# Editing a nanobody against a polymer-forming cytoskeletal protein

Target sequence: MNTIIINGQRFNTSGNNISVTNNQVIVDGKVVQGNLSGIVEVKFEGDLASLKCNGSATVNGNVFGSVNAGGSVDCGDVGKNIDAGGSVTCGFVGGNIDAGGSVRYKK

Starting nanobody (VHH) sequence: DVQLVESGGGLVQPGGSLRLSCAASGFTSSLRDMGWFRQAPGKEREFIGGIFVKIGSAYYAVSVKGRFTISRDNSKNTLYLQMNSLRPEDTAVYYCAANTSLSAADNGDADYWGQGTLVTVSS

Predicted starting complex, target first:
């Protein structure tokens, strides 16, 4: 059971593939929260398959695939790419980092 | 020619064990991470865990932590999944996945996938 925080609201989930699109939070292909408005920030405690959101993303853990965020990204190691509208703070990244702001490596 | 080939699936009783293998071949660029996913009938694909090749440490989804172990033999370029204390809910097709230093710029989980190997845990 992992903890996900969406705009300050806490959810528990066993899922690890998170997307925020069209005012909905989708976990492992299932809508778990609808009727969101504005920018959606995501904080996740644990390891993910991938993450996509239109706001900033914080992952206290690793990501096997990619992280896509409209804002800044703070995460551990990432197997594929990070695409951020803002700054990126991360561990090891297997692919590319595309950041609107600065990039800082934790190690 | 990049290829991931899973093996070791089969039928096992609850509480039993299986070891899956994934042979990786044709990777001319460095592997960055490898991992295991599974998909049960009628469900979405679930990430089980992975290993970053350079660091060598494994990490796991909460659903399998403490029961499953991921390891890799660098000399054989082979990824393993040791599954212990198997339960009927572990029944699924298990897929090996990998990313390289030349990974595509997409939002997906992995660039390379194996064909899958079926694990059935029946009471």
């Amino acid at each position: 059971m992992n903890t996900i925080i969406i705009n300050g609201q806490r959810f528990n989930t066993s899922g690890n593939n998170i997307s925020v699109t069209n005012n909905q939070v989708i976990v492992d292909g299932k809508v778990v929260q609808g009727n969101l408005s504005g920018i959606v920030e995501v904080k996740f405690e644990g390891d993910l398959a991938s993450l996509k959101c239109n706001g900033s993303a914080t992952v206290n853990g690793n990501v096997f695939g990619s992280v896509n965020a409209g804002g800044s990204v703070d995460c551990g190691d990432v197997g594929k790419n990070i695409d951020a509208g803002g700054s990126v703070t991360c561990g090891f990244v297997g692919g590319n980092i595309d950041a609107g702001g600065s990039v800082r490596y934790k190690k | 020619d990049v290829q991931l080939v899973e093996s070791g699936g089969g039928l096992v009783q609850p509480g039993g064990s299986l070891r899956l293998s994934c042979a990786a071949s044709g990777f001319t660029s460095s592997l960055r991470d490898m991992g295991w996913f599974r998909q049960a009938p009628g469900k979405e694909r679930e990430f089980i865990g992975g290993i970053f090749v350079k660091i060598g440490s494994a990490y796991y989804a909460v659903s399998v932590k403490g029961r499953f172990t991921i390891s890799r033999d660098n000399s054989k370029n082979t990824l393993y999944l040791q599954m212990n204390s198997l339960r009927p809910e572990d029944t699924a097709v298990y897929y090996c996945a990998a990313n390289t230093s030349l990974s595509a710029a997409d939002n997906g989980d992995a660039d390379y996938w194996g064909q899958g190997t079926l694990v059935t845990v029946s009471s």

The target was a polymer-forming cytoskeletal protein, or possibly one domain of it. The modelled site combined loops and strands around target F64, a loop residue contacted by binder D33, F37, F47, A97 and N99. Binder F52, in CDR2, lay against target N62 and the D77–G79 loop. CDR3 made mostly polar contacts, including hydrogen bonds to target N17, S66 and N68 and salt bridges from binder D106 and D111 to target K80.

All structures were computed, and every verdict on binding came from a prediction about the interface, with nothing measured. Each candidate was made by editing the baseline, the best binder so far, and was compared with it. Residues are numbered sequentially along each chain, without an antibody numbering scheme.

1. D33T, in CDR1, was predicted to weaken binding sharply. Binder D33 had rested against target F64 and G79, and with threonine the nanobody could not be placed reliably. The edit removed a negative charge and added a branch close to the backbone, either of which may have suited this spot poorly.

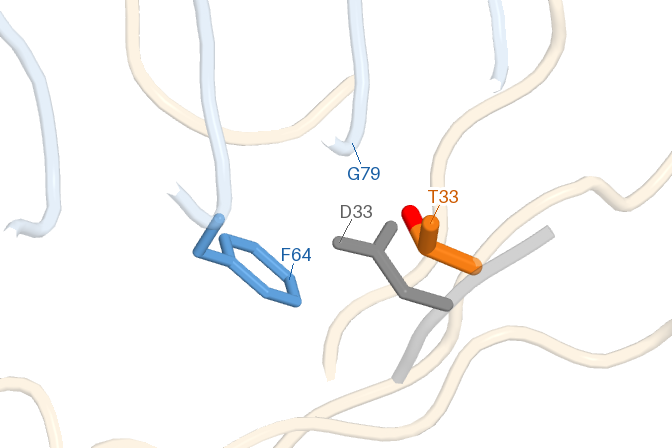
D33T beside target F64 and G79, with the old side chain in gray, the new one in orange and target residues in blue. The close-ups each come from a single predicted structure, whose polar contacts are dashed; only those that persist from model to model count as bonds in the text.

2. N99G, in CDR3, scored far below the baseline. Binder N99 had hydrogen-bonded to the backbone of target F64 and lain against target K80. The candidate had no dependable pose. Glycine has no side chain to make those contacts and also loosens a loop, so both effects may have contributed.

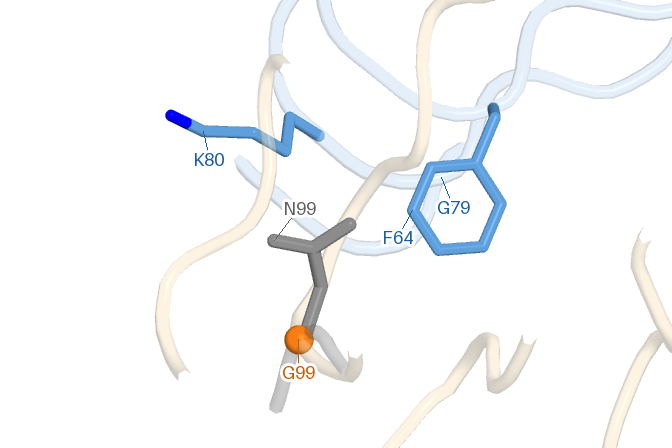
N99G laid onto the baseline pose, with target F64, G79 and K80.

3. D33T+D109E was expected to reduce affinity greatly. Besides altering the D33 contact with target F64 and G79, it lengthened a CDR3 side chain that had hydrogen-bonded to target N17 and touched target A49. The resulting complex was uncertain. Because D33T alone had already caused a large drop, the effect of D109E could not be judged.

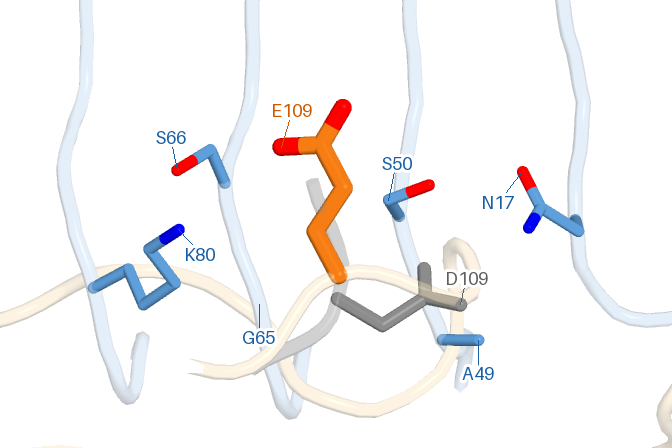
D109E laid onto the baseline pose, with target N17, A49, S50, G65, S66 and K80.

4. N107E, in CDR3, was predicted to strengthen binding. Binder N107 had touched and hydrogen-bonded to target N68. The glutamate instead lay against target K52 and formed a salt bridge with it, while its backbone hydrogen-bonded to target K80. Binder D106 lost its salt bridge to K80, but pairing a longer, acidic side chain with a second lysine apparently outweighed that loss. N107E was carried forward.

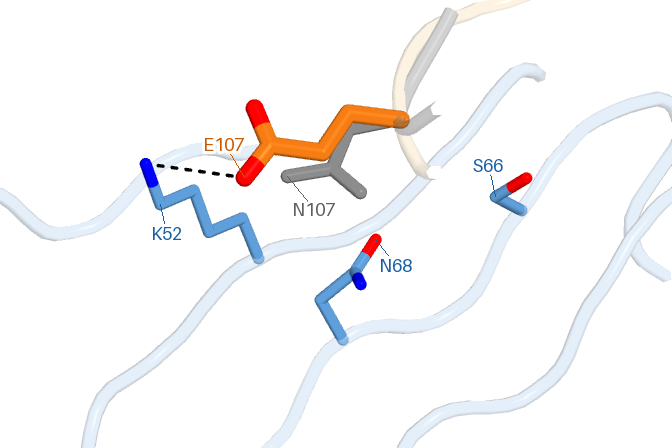
N107E with target K52, S66 and N68.

5. G35D+F52L scored far below the new baseline. Binder G35, in CDR1, had only grazed target F64, whereas binder F52 had covered target N62, D77, V78 and G79. No trustworthy pose emerged. A charge forced next to the target's phenyl ring or the loss of the binder's flat aromatic surface could have been responsible, and the pair did not distinguish them.

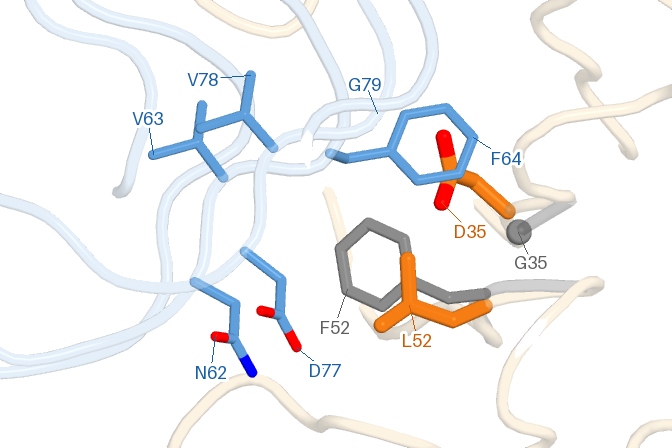
G35D+F52L laid onto the baseline pose, with target N62, V63, F64, D77, V78 and G79.

6. D33T, now on the baseline containing E107, was again expected to reduce affinity greatly. The aspartate had still been in contact with target F64 and G79, and its replacement once more left the binder's position unresolved. The salt bridge to target K52 was evidently not enough to offset the change.

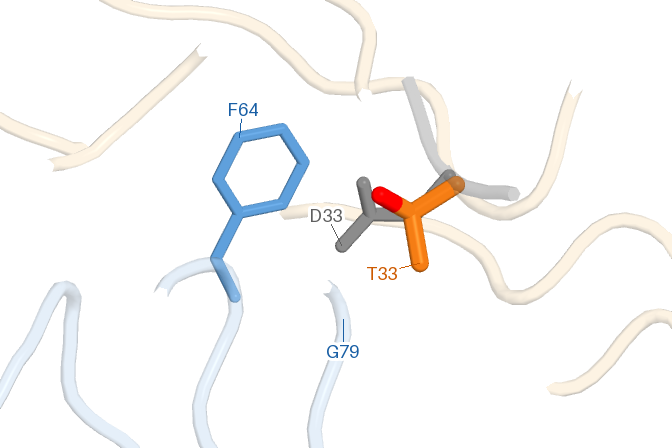
D33T with target F64 and G79.

7. For G35R+G50H, binding was predicted to weaken severely. The two binder glycines, in CDR1 and CDR2, had each made marginal contact with target F64, and the candidate could not be positioned with confidence. Their lack of side chains probably left room for the target's ring, which arginine, histidine or both would have crowded.

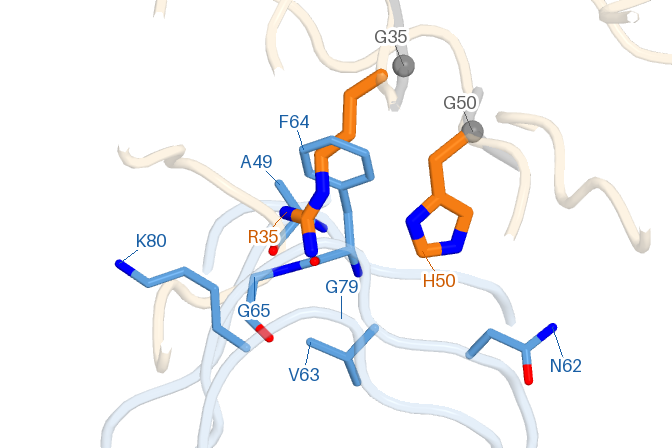
G35R+G50H laid onto the baseline pose, with target A49, N62, V63, F64, G65, G79 and K80.

8. M34W, in CDR1, scored about level with the baseline. Methionine and tryptophan both only brushed target F64, suggesting that the added bulk pointed away from it. Elsewhere, binder K54 gained contact with target F92 and binder V62 lost contact with target M1. The baseline was unchanged.

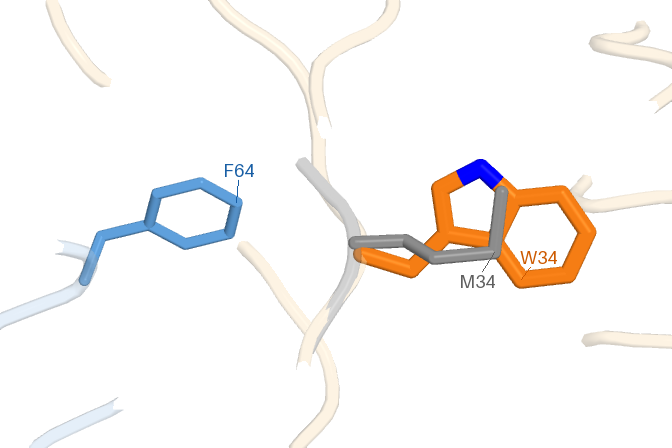
M34W with target F64.

9. D33P+G35L was expected to reduce affinity by a wide margin. Binder D33 had lain against target F64 and G79, with G35 at the fringe of F64, and the edited binder had no reliable placement. Proline may have distorted the CDR1 backbone, while leucine, although hydrophobic, may have taken space needed by the target's ring. Neither edit was isolated.

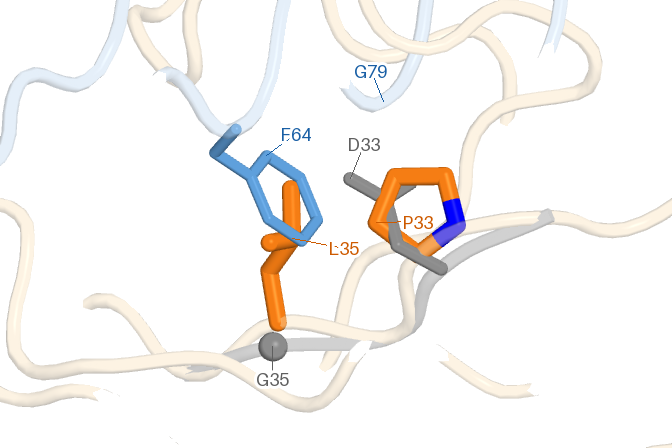
D33P+G35L laid onto the baseline pose, with target F64 and G79.

10. A105L+E107N scored far below the baseline. Both original CDR3 residues had made backbone hydrogen bonds to target K80, and E107 had also paired with target K52. The new pose was too uncertain to interpret. Returning to asparagine removed the charge needed for that salt bridge, a plausible cost, although the bulkier leucine could have added to it.

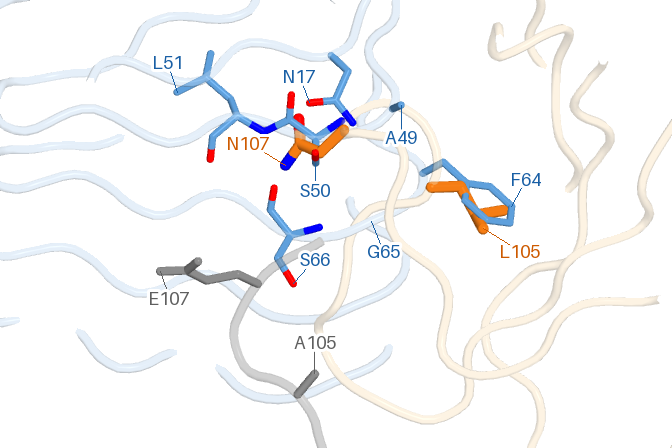
A105L+E107N laid onto the baseline pose, with target N17, A49, S50, L51, F64, G65 and S66.

11. Y59S+S101Q was expected to enhance affinity. In CDR2, Y59 had contacted target D47 and N62, and serine kept only the D47 contact. The backbone of neighbouring binder Y60 gained a hydrogen bond to D47, perhaps because the smaller residue allowed a closer approach. In CDR3, S101 had skimmed target G94, Q101 made no persistent contact, and A97 lost its contact with target F64. The contacts pointed toward position 59, but neither edit could be credited separately. Both were carried forward.

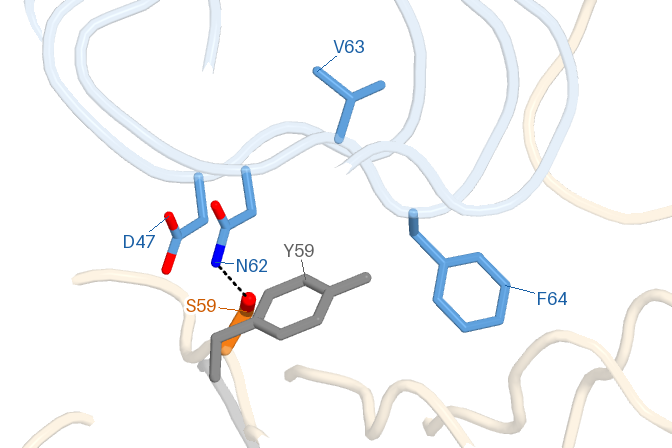
Y59S with target D47, N62, V63 and F64.

12. M34W, repeated with S59 and Q101 present, scored above the baseline. Position 34 again made only slight contact with target F64, before and after. However, binder F52 extended its packing to target V63 and F64, and binder E44 reached target G29, while binder F37 lost target A49. The tryptophan may have acted indirectly by adjusting nearby side chains. Given its neutral result in candidate 8, the benefit appeared to depend on the surrounding sequence. M34W joined the baseline.

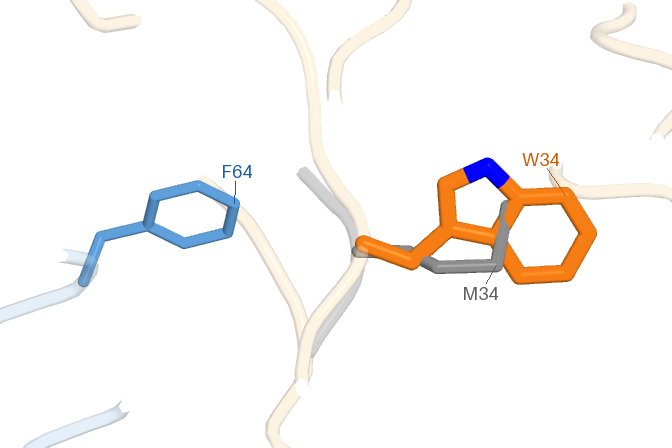
M34W beside target F64.

13. F52I+E107N was predicted to weaken binding. Binder I52 kept the contacts with target D77, V78 and G79 and added F92, but gave up N62, V63 and F64. Binder N107 barely reached target K80, whereas E107 had hydrogen-bonded to it, touched target N68 and formed the K52 salt bridge. New hydrogen bonds from binder S57 to target N62 and D77, and from the binder A58 backbone to N62, apparently did not make up the difference.

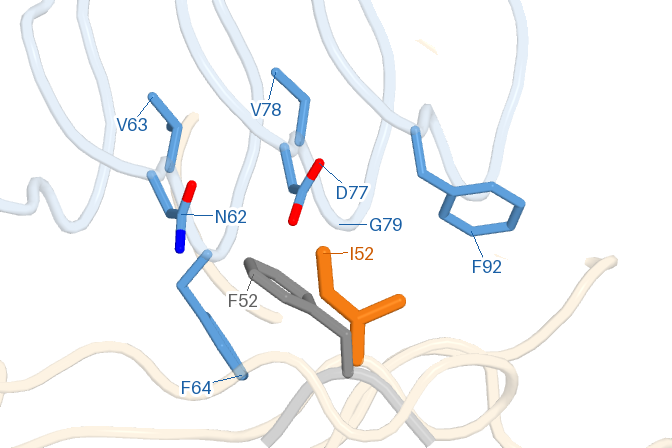
F52I with target N62, V63, F64, D77, V78, G79 and F92.

14. F52I alone left predicted affinity essentially unchanged. Isoleucine again exchanged target N62–F64 for F92 while staying on D77–G79. Binder S57 gained hydrogen bonds to target N62 and D77, and binder F47 lost its backbone hydrogen bond to target N16. These changes seemed to balance, implying that an aromatic ring was not essential here and that E107N drove the decline in candidate 13. The baseline retained F52.

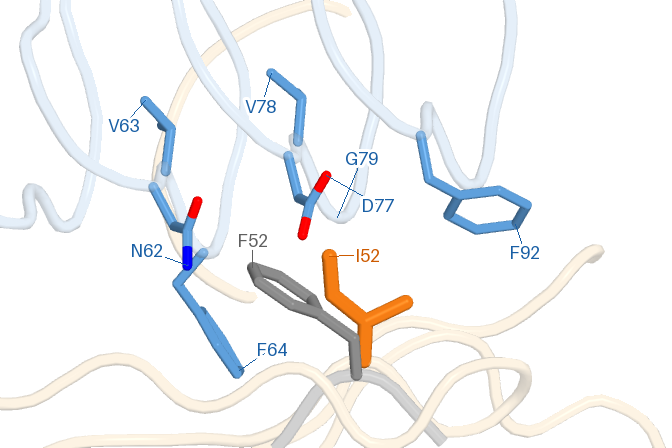
F52I among target N62, V63, F64, D77, V78, G79 and F92.

15. D33T, now next to W34, scored below the baseline. This time the complex could be interpreted: threonine kept the contacts with target F64 and G79 and added a hydrogen bond to the F64 backbone. In CDR3, the D106 backbone switched its hydrogen bond from target S66 to K80, and the G108 backbone bonded to S66. Binder F52 lost target F64 and binder E44 lost target G29. The extra hydrogen bond at position 33 thus brought no net gain, possibly because threonine disturbed the packing or removed a useful charge near target K80.

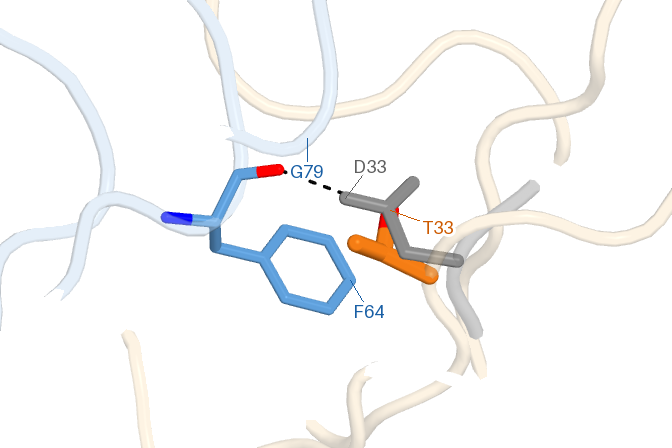
D33T next to target F64 and G79.

16. With D33T+E107N, binding was predicted to weaken greatly. Binder T33 again kept the aspartate's contacts and bonded to the target F64 backbone. Binder N107 still touched target K52 and N68 and hydrogen-bonded to N68, but lacked the glutamate's salt bridge and backbone bond to target K80. Binder F52, Y60 and V62 also lost their interactions with target F64, D47 and M1, respectively. The drop exceeded that for D33T alone, suggesting that a neutral hydrogen bond was a poor substitute for the charge pair.

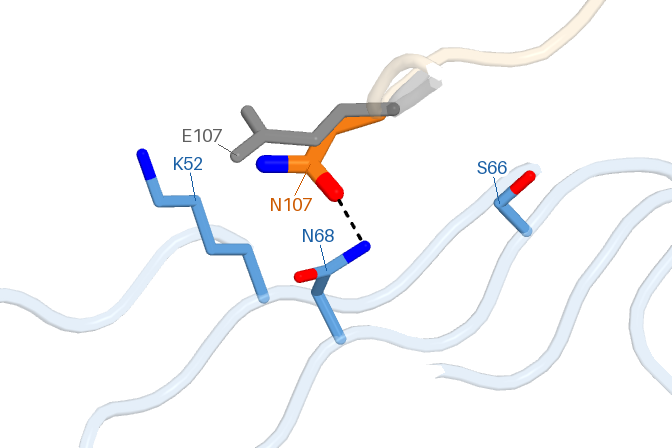
E107N with target K52, S66 and N68.

17. E107N alone scored far below the baseline. Glutamate had engaged target K52, N68 and K80, whereas asparagine held no lasting contact. Binder F52 also lost target G79, and binder D106 lost its backbone hydrogen bond to target S66. This reversal mirrored candidate 4 and supported the inference that the charge and reach of glutamate mattered at position 107.

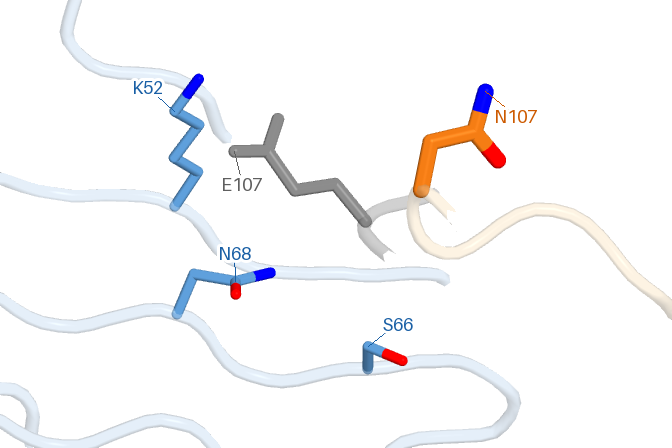
E107N beside target K52, S66 and N68.

The best design was candidate 12, which carried M34W+Y59S+S101Q+N107E. It scored far above the starting nanobody, and its interface was predicted with confidence.

Final sequence: DVQLVESGGGLVQPGGSLRLSCAASGFTSSLRDWGWFRQAPGKEREFIGGIFVKIGSASYAVSVKGRFTISRDNSKNTLYLQMNSLRPEDTAVYYCAANTQLSAADEGDADYWGQGTLVTVSS

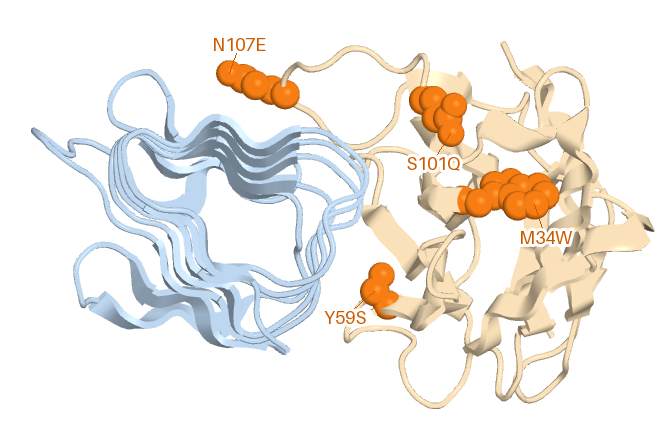
The final complex, with the target in pale blue, the binder in pale orange and the side chains that differ from the start as orange spheres.

Overall, the predictions favored a binder that enclosed target F64 and offered acidic partners to the target's lysines. Binder F37, F47 and F52 supplied hydrophobic packing against F64, with aspartate preferred over threonine at position 33. Position 52 also covered target D77–G79 and accepted isoleucine about as well as phenylalanine. In CDR3, glutamate at 107, paired with target K52, was the best-supported gain. Alongside it, binder D111 and N99 engaged target K80, D109 bonded to target N17, and the loop backbone bonded to target S66. The roles of F37, F47 and D111 rested on contacts alone, since none was edited.

The predictions also favored a small serine at binder position 59 together with glutamine at 101, and tryptophan at 34 once those two were present. They argued against threonine at 33, glycine at 99 and a return to neutral asparagine at 107. Bulky or charged replacements for binder G35 and G50 were also disfavored, although tested only in combinations, so the cautious choice was to keep both glycines and leave room for target F64.